The target, a helix-turn-helix protein from Enhygromyxa salina or one domain of it, had the sequence: MVGDRQLATPCNVALVPTRPLHELLAWNVRRLSHVRGIPLPTLAATIGITPARLDAIFTGDFDPDLDLLNKIANALGVGVGDILADTKLN

The starting design, a 91-residue minibinder, had the sequence: PSIEELLRRLEEVPDSPKSVAEAMAEVMRRIREEGDEEKAESYAERLADILERKFEAMSAEDLIEFIKLALKEGANEYFINLAINFLVRKQ

This is the structural model for those sequences.
């Protein structure tokens, strides 16, 4: 079957190895921090955690709850869905 | 088990993140093995309908736990995004 590649249903999305949460957060939060001009130490201070705790989130050594995820998103000026989404810019 | 039985099992599991994620993964695996594209699409739509009901019954805290489990197990991006949409709406 040559040339038939136009598919837009749940069954046609390839099962691609997804990243664990801490990797998605590291990519999304660091990227948004850069785009928005908010240094990570400033972000940590705004949400009330140390830069070391923020780094632990990115390395998977600390698992953030929903409240903390919302605080991170709000400090970046986005919604929680934006920091959880797998971006195509990897 | 048949895809029909796996879908029925998914409907019957508790609305907990772990139970739903495990049952969903079994259904998705079997759907990908289905050679008939029209059947596969029909099953995937039924899976989505069931998951919408499960996610509607979950708290925001349950949904973030589901997303964490699904990300770890390599679930289909479509269903991860569906869960994220429900999470956002519950806040």
């Amino acid at each position: 079957m040559v040339g038939d590649r136009q598919l837009a249903t749940p069954c046609n999305v390839a099962l691609v190895p997804t990243r664990p949460l801490h990797e998605l957060l590291a990519w999304n939060v660091r990227r948004l921090s850069h785009v928005r001009g908010i240094p990570l130490p400033t972000l940590a201070a705004t949400i009330g955690i140390t830069p070391a705790r923020l780094d632990a989130i990115f390395t998977g050594d600390f698992d953030p709850d929903l409240d903390l995820l919302n605080k991170i998103a709000n400090a970046l000026g986005v919604g929680v869905g934006d920091i959880l989404a797998d971006t195509k810019l990897n | 088990p048949s895809i029909e039985e796996l879908l029925r099992r998914l409907e019957e599991v508790p609305d907990s993140p772990k139970s739903v994620a495990e049952a969903m993964a079994e259904v998705m695996r079997r759907i990908r093995e289905e050679g008939d594209e029209e059947k596969a699409e029909s099953y995937a739509e039924r899976l989505a309908d069931i998951l919408e009901r499960k996610f509607e019954a979950m708290s925001a805290e349950d949904l973030i736990e589901f997303i964490k489990l699904a990300l770890k197990e390599g679930a289909n991006e479509y269903f991860i995004n569906l869960a994220i949409n429900f999470l956002v709406r519950k806040q």

The site combined helical leucines with neighbouring loops. Binder helices 4 and 5 covered target Leu21, Leu24, Leu66, Leu69 and Leu84, while other binder residues met the target loop from Pro10 to Leu15. Salt bridges joined binder Lys68 to target Asp63 and binder Glu77 to target Lys88. All structures and binding effects were computed and await experimental confirmation. Each variant was built on, and compared with, the best design so far, termed the incumbent.

For Ala44Leu, Lys68His, Leu71Gln and Phe79Tyr, modelling indicated severely impaired binding. No reliable pose emerged. On binder helix 4, Lys68 had both paired with target Asp63 and hydrogen-bonded to the backbone of target Pro64. Shorter, mostly neutral histidine was probably a poor substitute, although any of the four changes could have contributed.

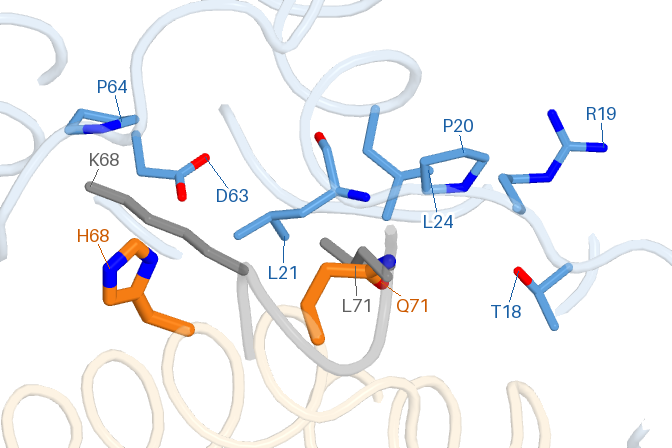
Leu71Gln and Lys68His near target Leu21, Leu24 and Asp63, with old side chains gray, new ones orange and target residues blue. These views use one predicted model apiece and draw its polar contacts as dashes; the discussion ignores those that don't recur across predictions.

Carrying Glu77Arg and Asn85Asp, the binder formed a stronger predicted interaction, and this variant became the incumbent. On helix 5, position 77 exchanged its salt bridge to target Lys88 for one to Asp86 and also lay against target Val16. Arginine's long, positively charged side chain plausibly served both roles. Binder position 85 made no lasting contact before or after, but its effect was not isolated.

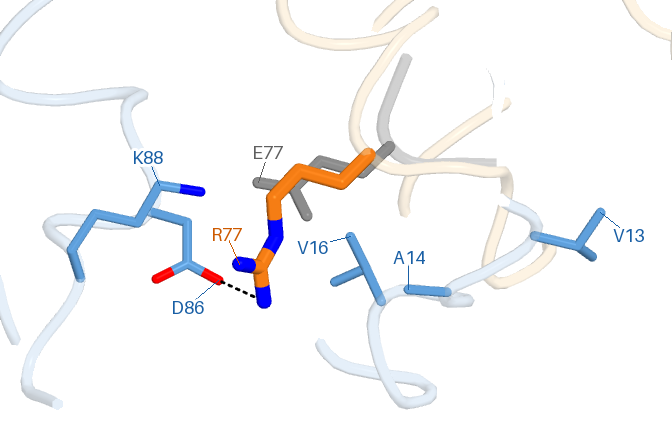
Glu77Arg with target Val16, Asp86 and Lys88.

In predicted binding, Glu37Gln, Glu45Pro and Leu87Lys were a large step backward. The binder could not be placed with confidence. Proline may have distorted helix 3, while lysine put a charge where binder Leu87 had met the nonpolar target residues Leu66 and Val80.

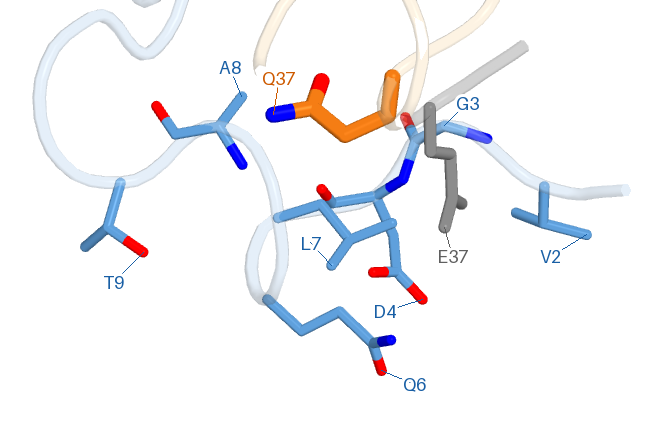
Glu37Gln, overlaid on the earlier pose, with target Gln6, Leu7 and Ala8.

Under Ala44Val, Leu71Phe, Arg77Asp and Ile84Leu, computed affinity fell sharply. There was no dependable pose to inspect, but aspartate at binder position 77 could not have kept the salt bridge to target Asp86 and may have repelled it.

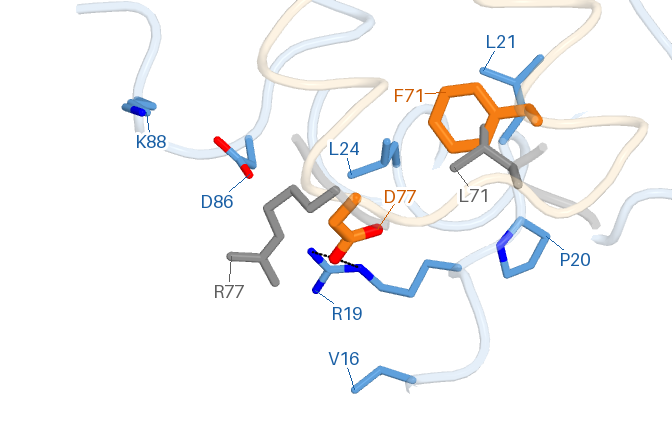
Leu71Phe and Arg77Asp with target Val16, Leu21, Leu24 and Asp86.

Applied together, Glu37Tyr, Ala60Ser, Glu61Asn and Gly74Ala were predicted to be highly detrimental. Tyr37 on binder helix 3 reached target Leu15, but binder Leu87 and Gln91 left target Leu66, and Gln91 lost its hydrogen bond to target Asn70. These losses at unchanged positions may have outweighed the new contact.

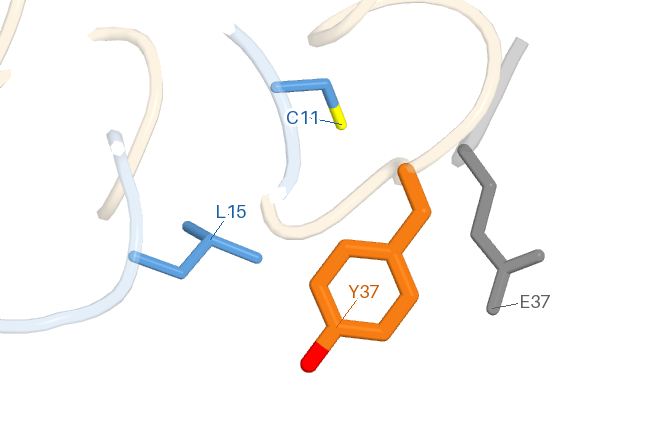
Glu37Tyr with target Cys11 and Leu15, the old binder overlaid on the new pose.

With Lys68Ser, Leu71Met and Tyr78Ile, modelled engagement faded markedly, and no credible pose remained. Serine lacked the reach and charge that binder Lys68 had offered target Asp63, and isoleucine replaced a tyrosine that had rested on target Pro10. Either could have mattered.

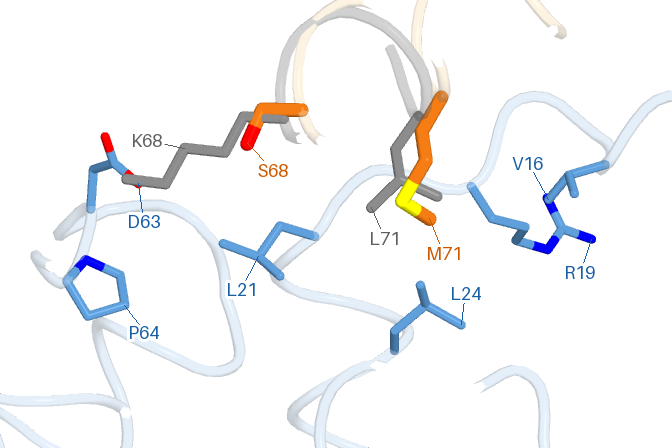
Leu71Met and Lys68Ser, overlaid on the earlier pose, with target Leu21, Leu24 and Asp63.

For Ala44Ile, Ile64Leu and Tyr78Gln, the prediction was improved binding, and all three were carried forward. In a shifted pose, Leu64 on binder helix 4 kept target Leu66 and Leu69 and added Asp65, suggesting that leucine's shape suited this patch. Binder position 44 left target Cys11 to graze Val13, and position 78 released target Pro10. The gain could not be assigned to one change.

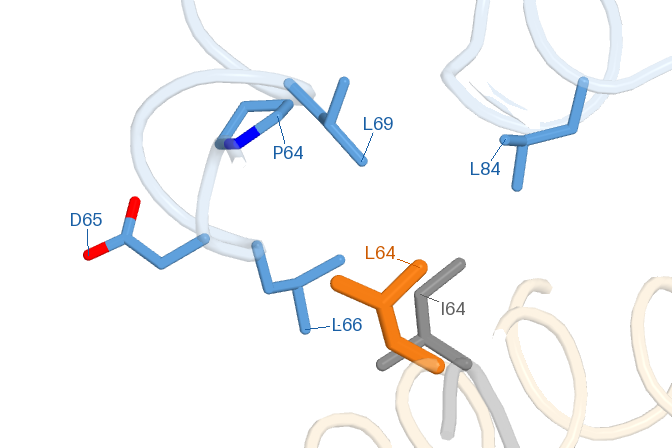
Ile64Leu with target Asp65, Leu66 and Leu69.

Carrying Ile31Arg, Ala48Lys, Leu71Asp and Leu87Ala, the binder formed a much weaker predicted interaction. As the pose moved, binder Asp71 traded target Leu24 for Pro20 and hydrogen-bonded to the Leu21 backbone, while binder Lys68 left target Leu21. Binder Ala87 no longer reached target Leu66, and neither new positive side chain found a target partner. Reduced hydrophobic coverage was a possible cause.

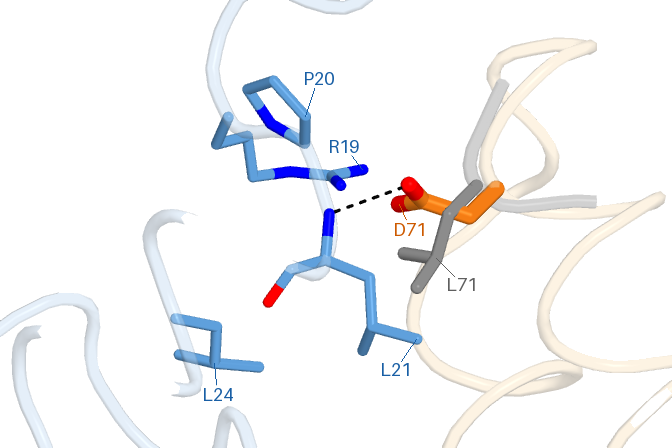
Leu71Asp with target Pro20, Leu21 and Leu24.

In terms of modelled binding, Lys68Glu with Leu82Phe was a major setback. Binder Glu68 still touched target Leu21, but the salt bridge and backbone hydrogen bond gave way to a probably repulsive approach to target Asp63. The pose shifted, adding a backbone hydrogen bond between binder Leu71 and target Arg19, while binder Phe82 stayed off the interface.

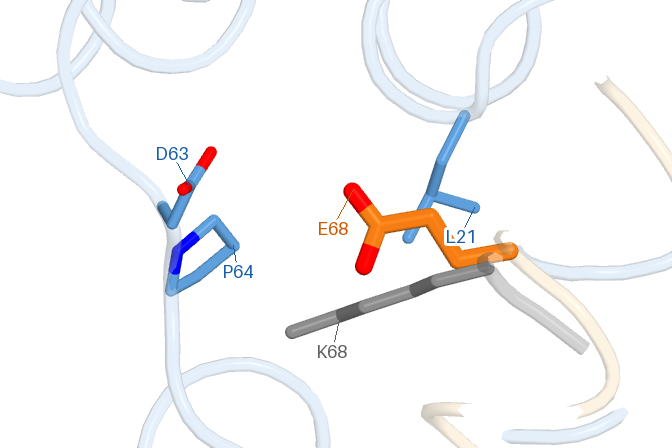
Lys68Glu with target Leu21, Asp63 and Pro64.

Under Glu61Lys, Lys68Leu and Gln78Tyr, expected affinity dropped steeply. Binder Leu68 retained target Leu21 but could not make polar bonds to Asp63 or Pro64, so nonpolar contact alone seemed insufficient there. In the altered pose, binder Lys61 loosened from target Leu66, and binder Tyr78 only brushed target Val13.

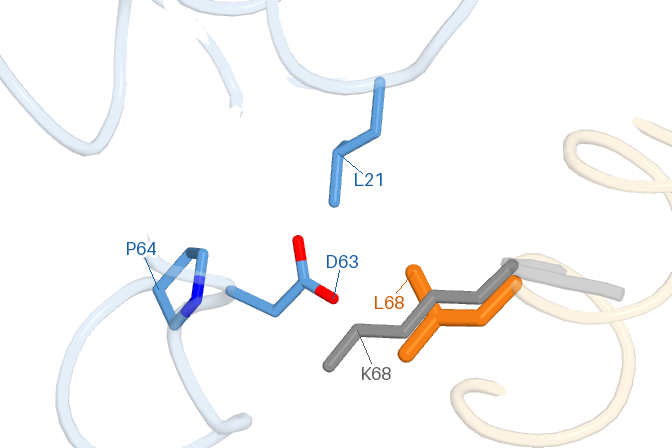
Lys68Leu with target Leu21, Asp63 and Pro64.

Applied to the incumbent, Lys68Asn and Gln78Leu were predicted to be detrimental. Binder Asn68 kept only target Leu21, suggesting that a short, neutral amide could not stand in for lysine. The pose moved, binder Leu64 lost target Asp65, and position 78 remained out of contact.

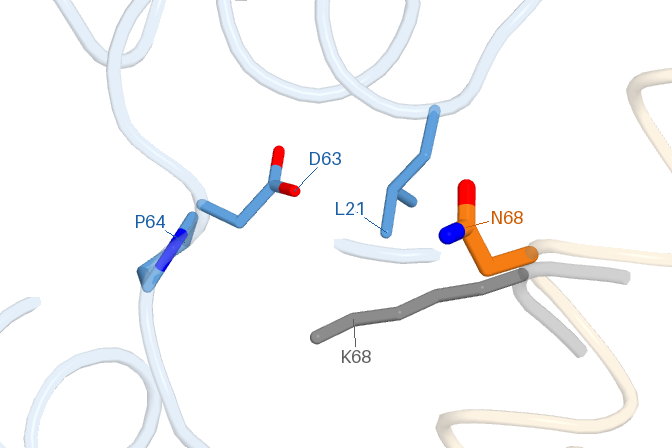
Lys68Asn with target Leu21, Asp63 and Pro64.

With Leu64Trp, Arg77His and Asp85Gln, predicted engagement weakened. The bulky binder Trp64 added target Leu21, Leu84 and a hydrogen bond to the Pro64 backbone, but the pose shifted and binder His77 touched target Asp86 without a salt bridge. The extra contacts apparently failed to compensate.

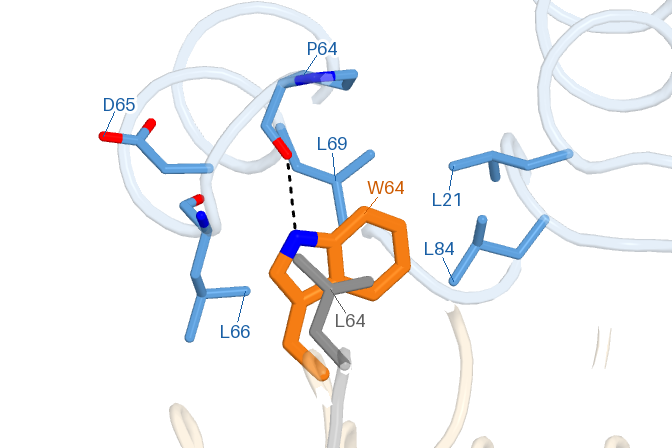
Leu64Trp with target Leu21, Pro64, Leu66, Leu69 and Leu84.

For Glu41Phe, Glu45Asp and Lys68Asn, modelling showed greatly impaired binding. Binder Asn68 again lacked lysine's polar bonds, while binder Leu64 and Arg77 lost packing against target Asp65 and Asp86, respectively. Neither helix 3 position held a target contact, so why this variant fared worse than the earlier Asn68 variant was uncertain.

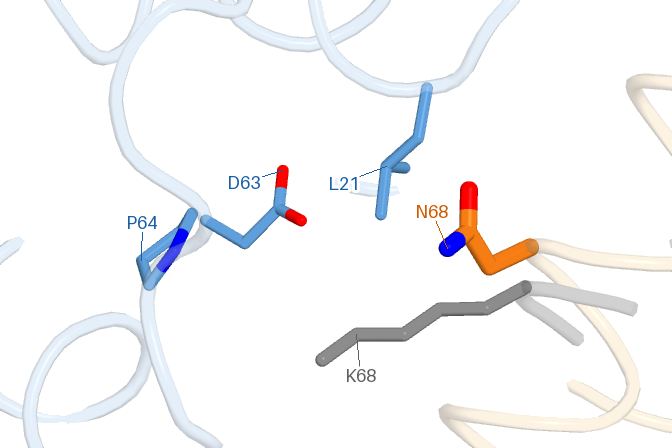
Lys68Asn beside target Leu21, Asp63 and Pro64.

Carrying Ile44Met, Glu61Asp and Leu71His, the binder roughly matched the incumbent in predicted strength and did not replace it. Binder His71 gave up target Leu24 but gained Thr18 and a hydrogen bond to the Arg19 backbone. This may have offset diminished contact of binder positions 44 and 61 with target Val13 and Leu66.

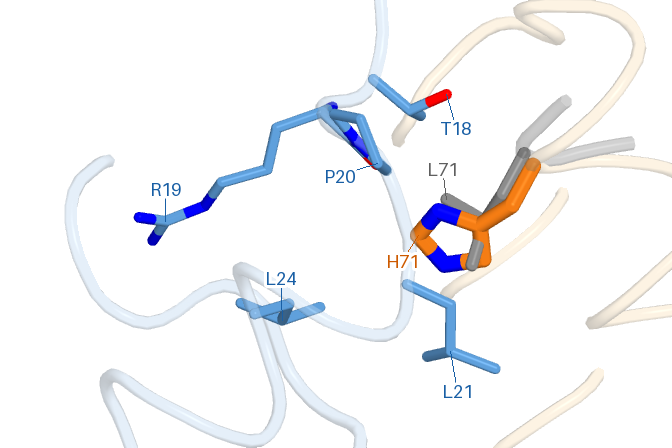
Leu71His with target Thr18, Arg19, Leu21 and Leu24.

In computed binding, Glu61Asp, Leu71Glu and Asn76Val were neither a clear gain nor a loss, and the incumbent stood. In a new pose, binder Glu71 left target Leu21 and Leu24 for Thr18, Arg19 and Pro20. In the binder's loop, Val76 met target Leu15 and Val16, and Ala75 formed a backbone hydrogen bond with target Thr18. Loop contacts appeared to balance the lost leucine packing.

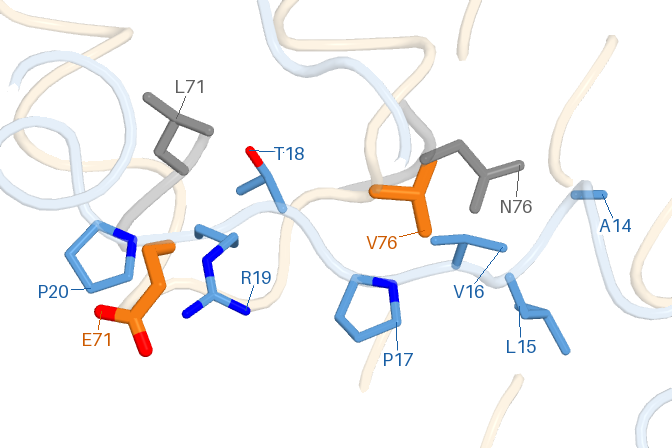
Leu71Glu and Asn76Val with the target stretch from Ala14 to Pro20.

Under Arg32Trp, Leu71Asp, Arg77Met and Val88Tyr, predicted affinity declined heavily, leaving no trustworthy pose. Binder Arg77 had bonded to target Asp86 and the Leu84 backbone, and methionine lacked its charge and side-chain hydrogen-bond donors. New aromatic bulk near target Leu15 and Val80, or binder Asp71, may also have hurt.

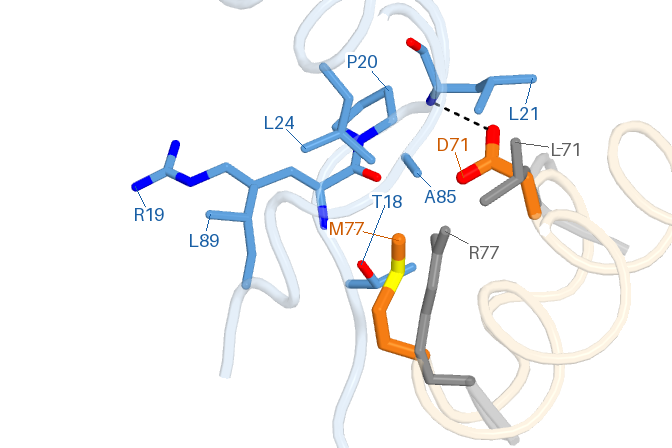
Leu71Asp and Arg77Met with target Thr18, Leu21, Leu24 and Leu89.

Applied together, Met28Glu, Leu71Ser, Asn76Ala and Asn81Gln were predicted to benefit binding and were retained. The pose shifted so that binder Glu28, Ile31, Ile44 and Ala76 gathered around target Leu15, whose backbone accepted a hydrogen bond from binder Arg32. Binder Gln81 reached target Leu89, whereas Ser71 only skimmed the target. Smaller residues at 71 and 76 may have let the target loop settle closer, although no change was tested alone.

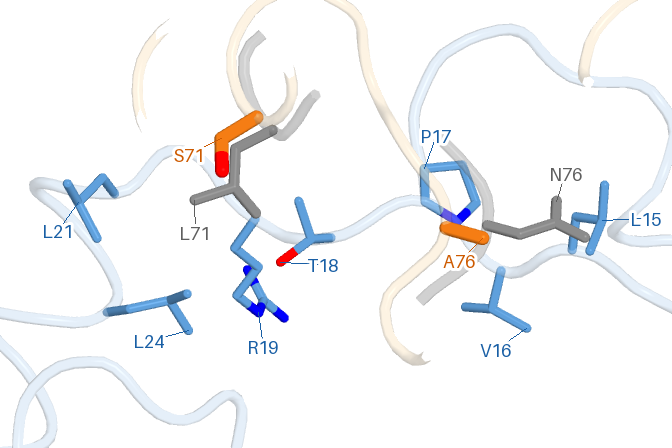
Leu71Ser and Asn76Ala with target Leu15, Thr18, Arg19 and Leu21.

This variant was the best overall, with a confidently modelled interface and far better predicted binding than the start. Its sequence was: PSIEELLRRLEEVPDSPKSVAEAMAEVERRIREEGDEEKAESYIERLADILERKFEAMSAEDLLEFIKLASKEGAARQFIQLAIDFLVRKQ

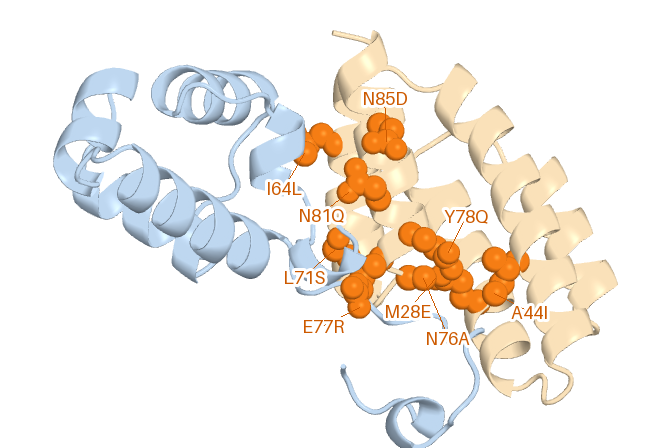
The final complex, with the target pale blue, the binder pale orange and side chains that differ from the start as orange spheres.

The predictions favored a binder with two long, positive side chains facing the target's loop aspartates. Binder Lys68 paired with target Asp63 and the Pro64 backbone, while binder Arg77 paired with target Asp86 and hydrogen-bonded to the Val16 and Lys88 backbones. Every variant replacing either residue scored worse, though always alongside other changes.

They also favored aliphatic side chains at binder positions 64, 84 and 87 over target Leu66, Leu69 and Leu84, with binder Gln91 hydrogen-bonding to target Asn70. Target Leu15 was best surrounded by the nonpolar parts of binder residues 28, 31, 32, 44, 76 and 79. Binder position 71 did not need to stay hydrophobic, since serine, histidine and glutamate each appeared without a net predicted loss. The changes to avoid, judged from combined variants, were neutral or acidic residues at binder positions 68 and 77, charge or truncation at 87, aspartate at 71 and proline within helix 3.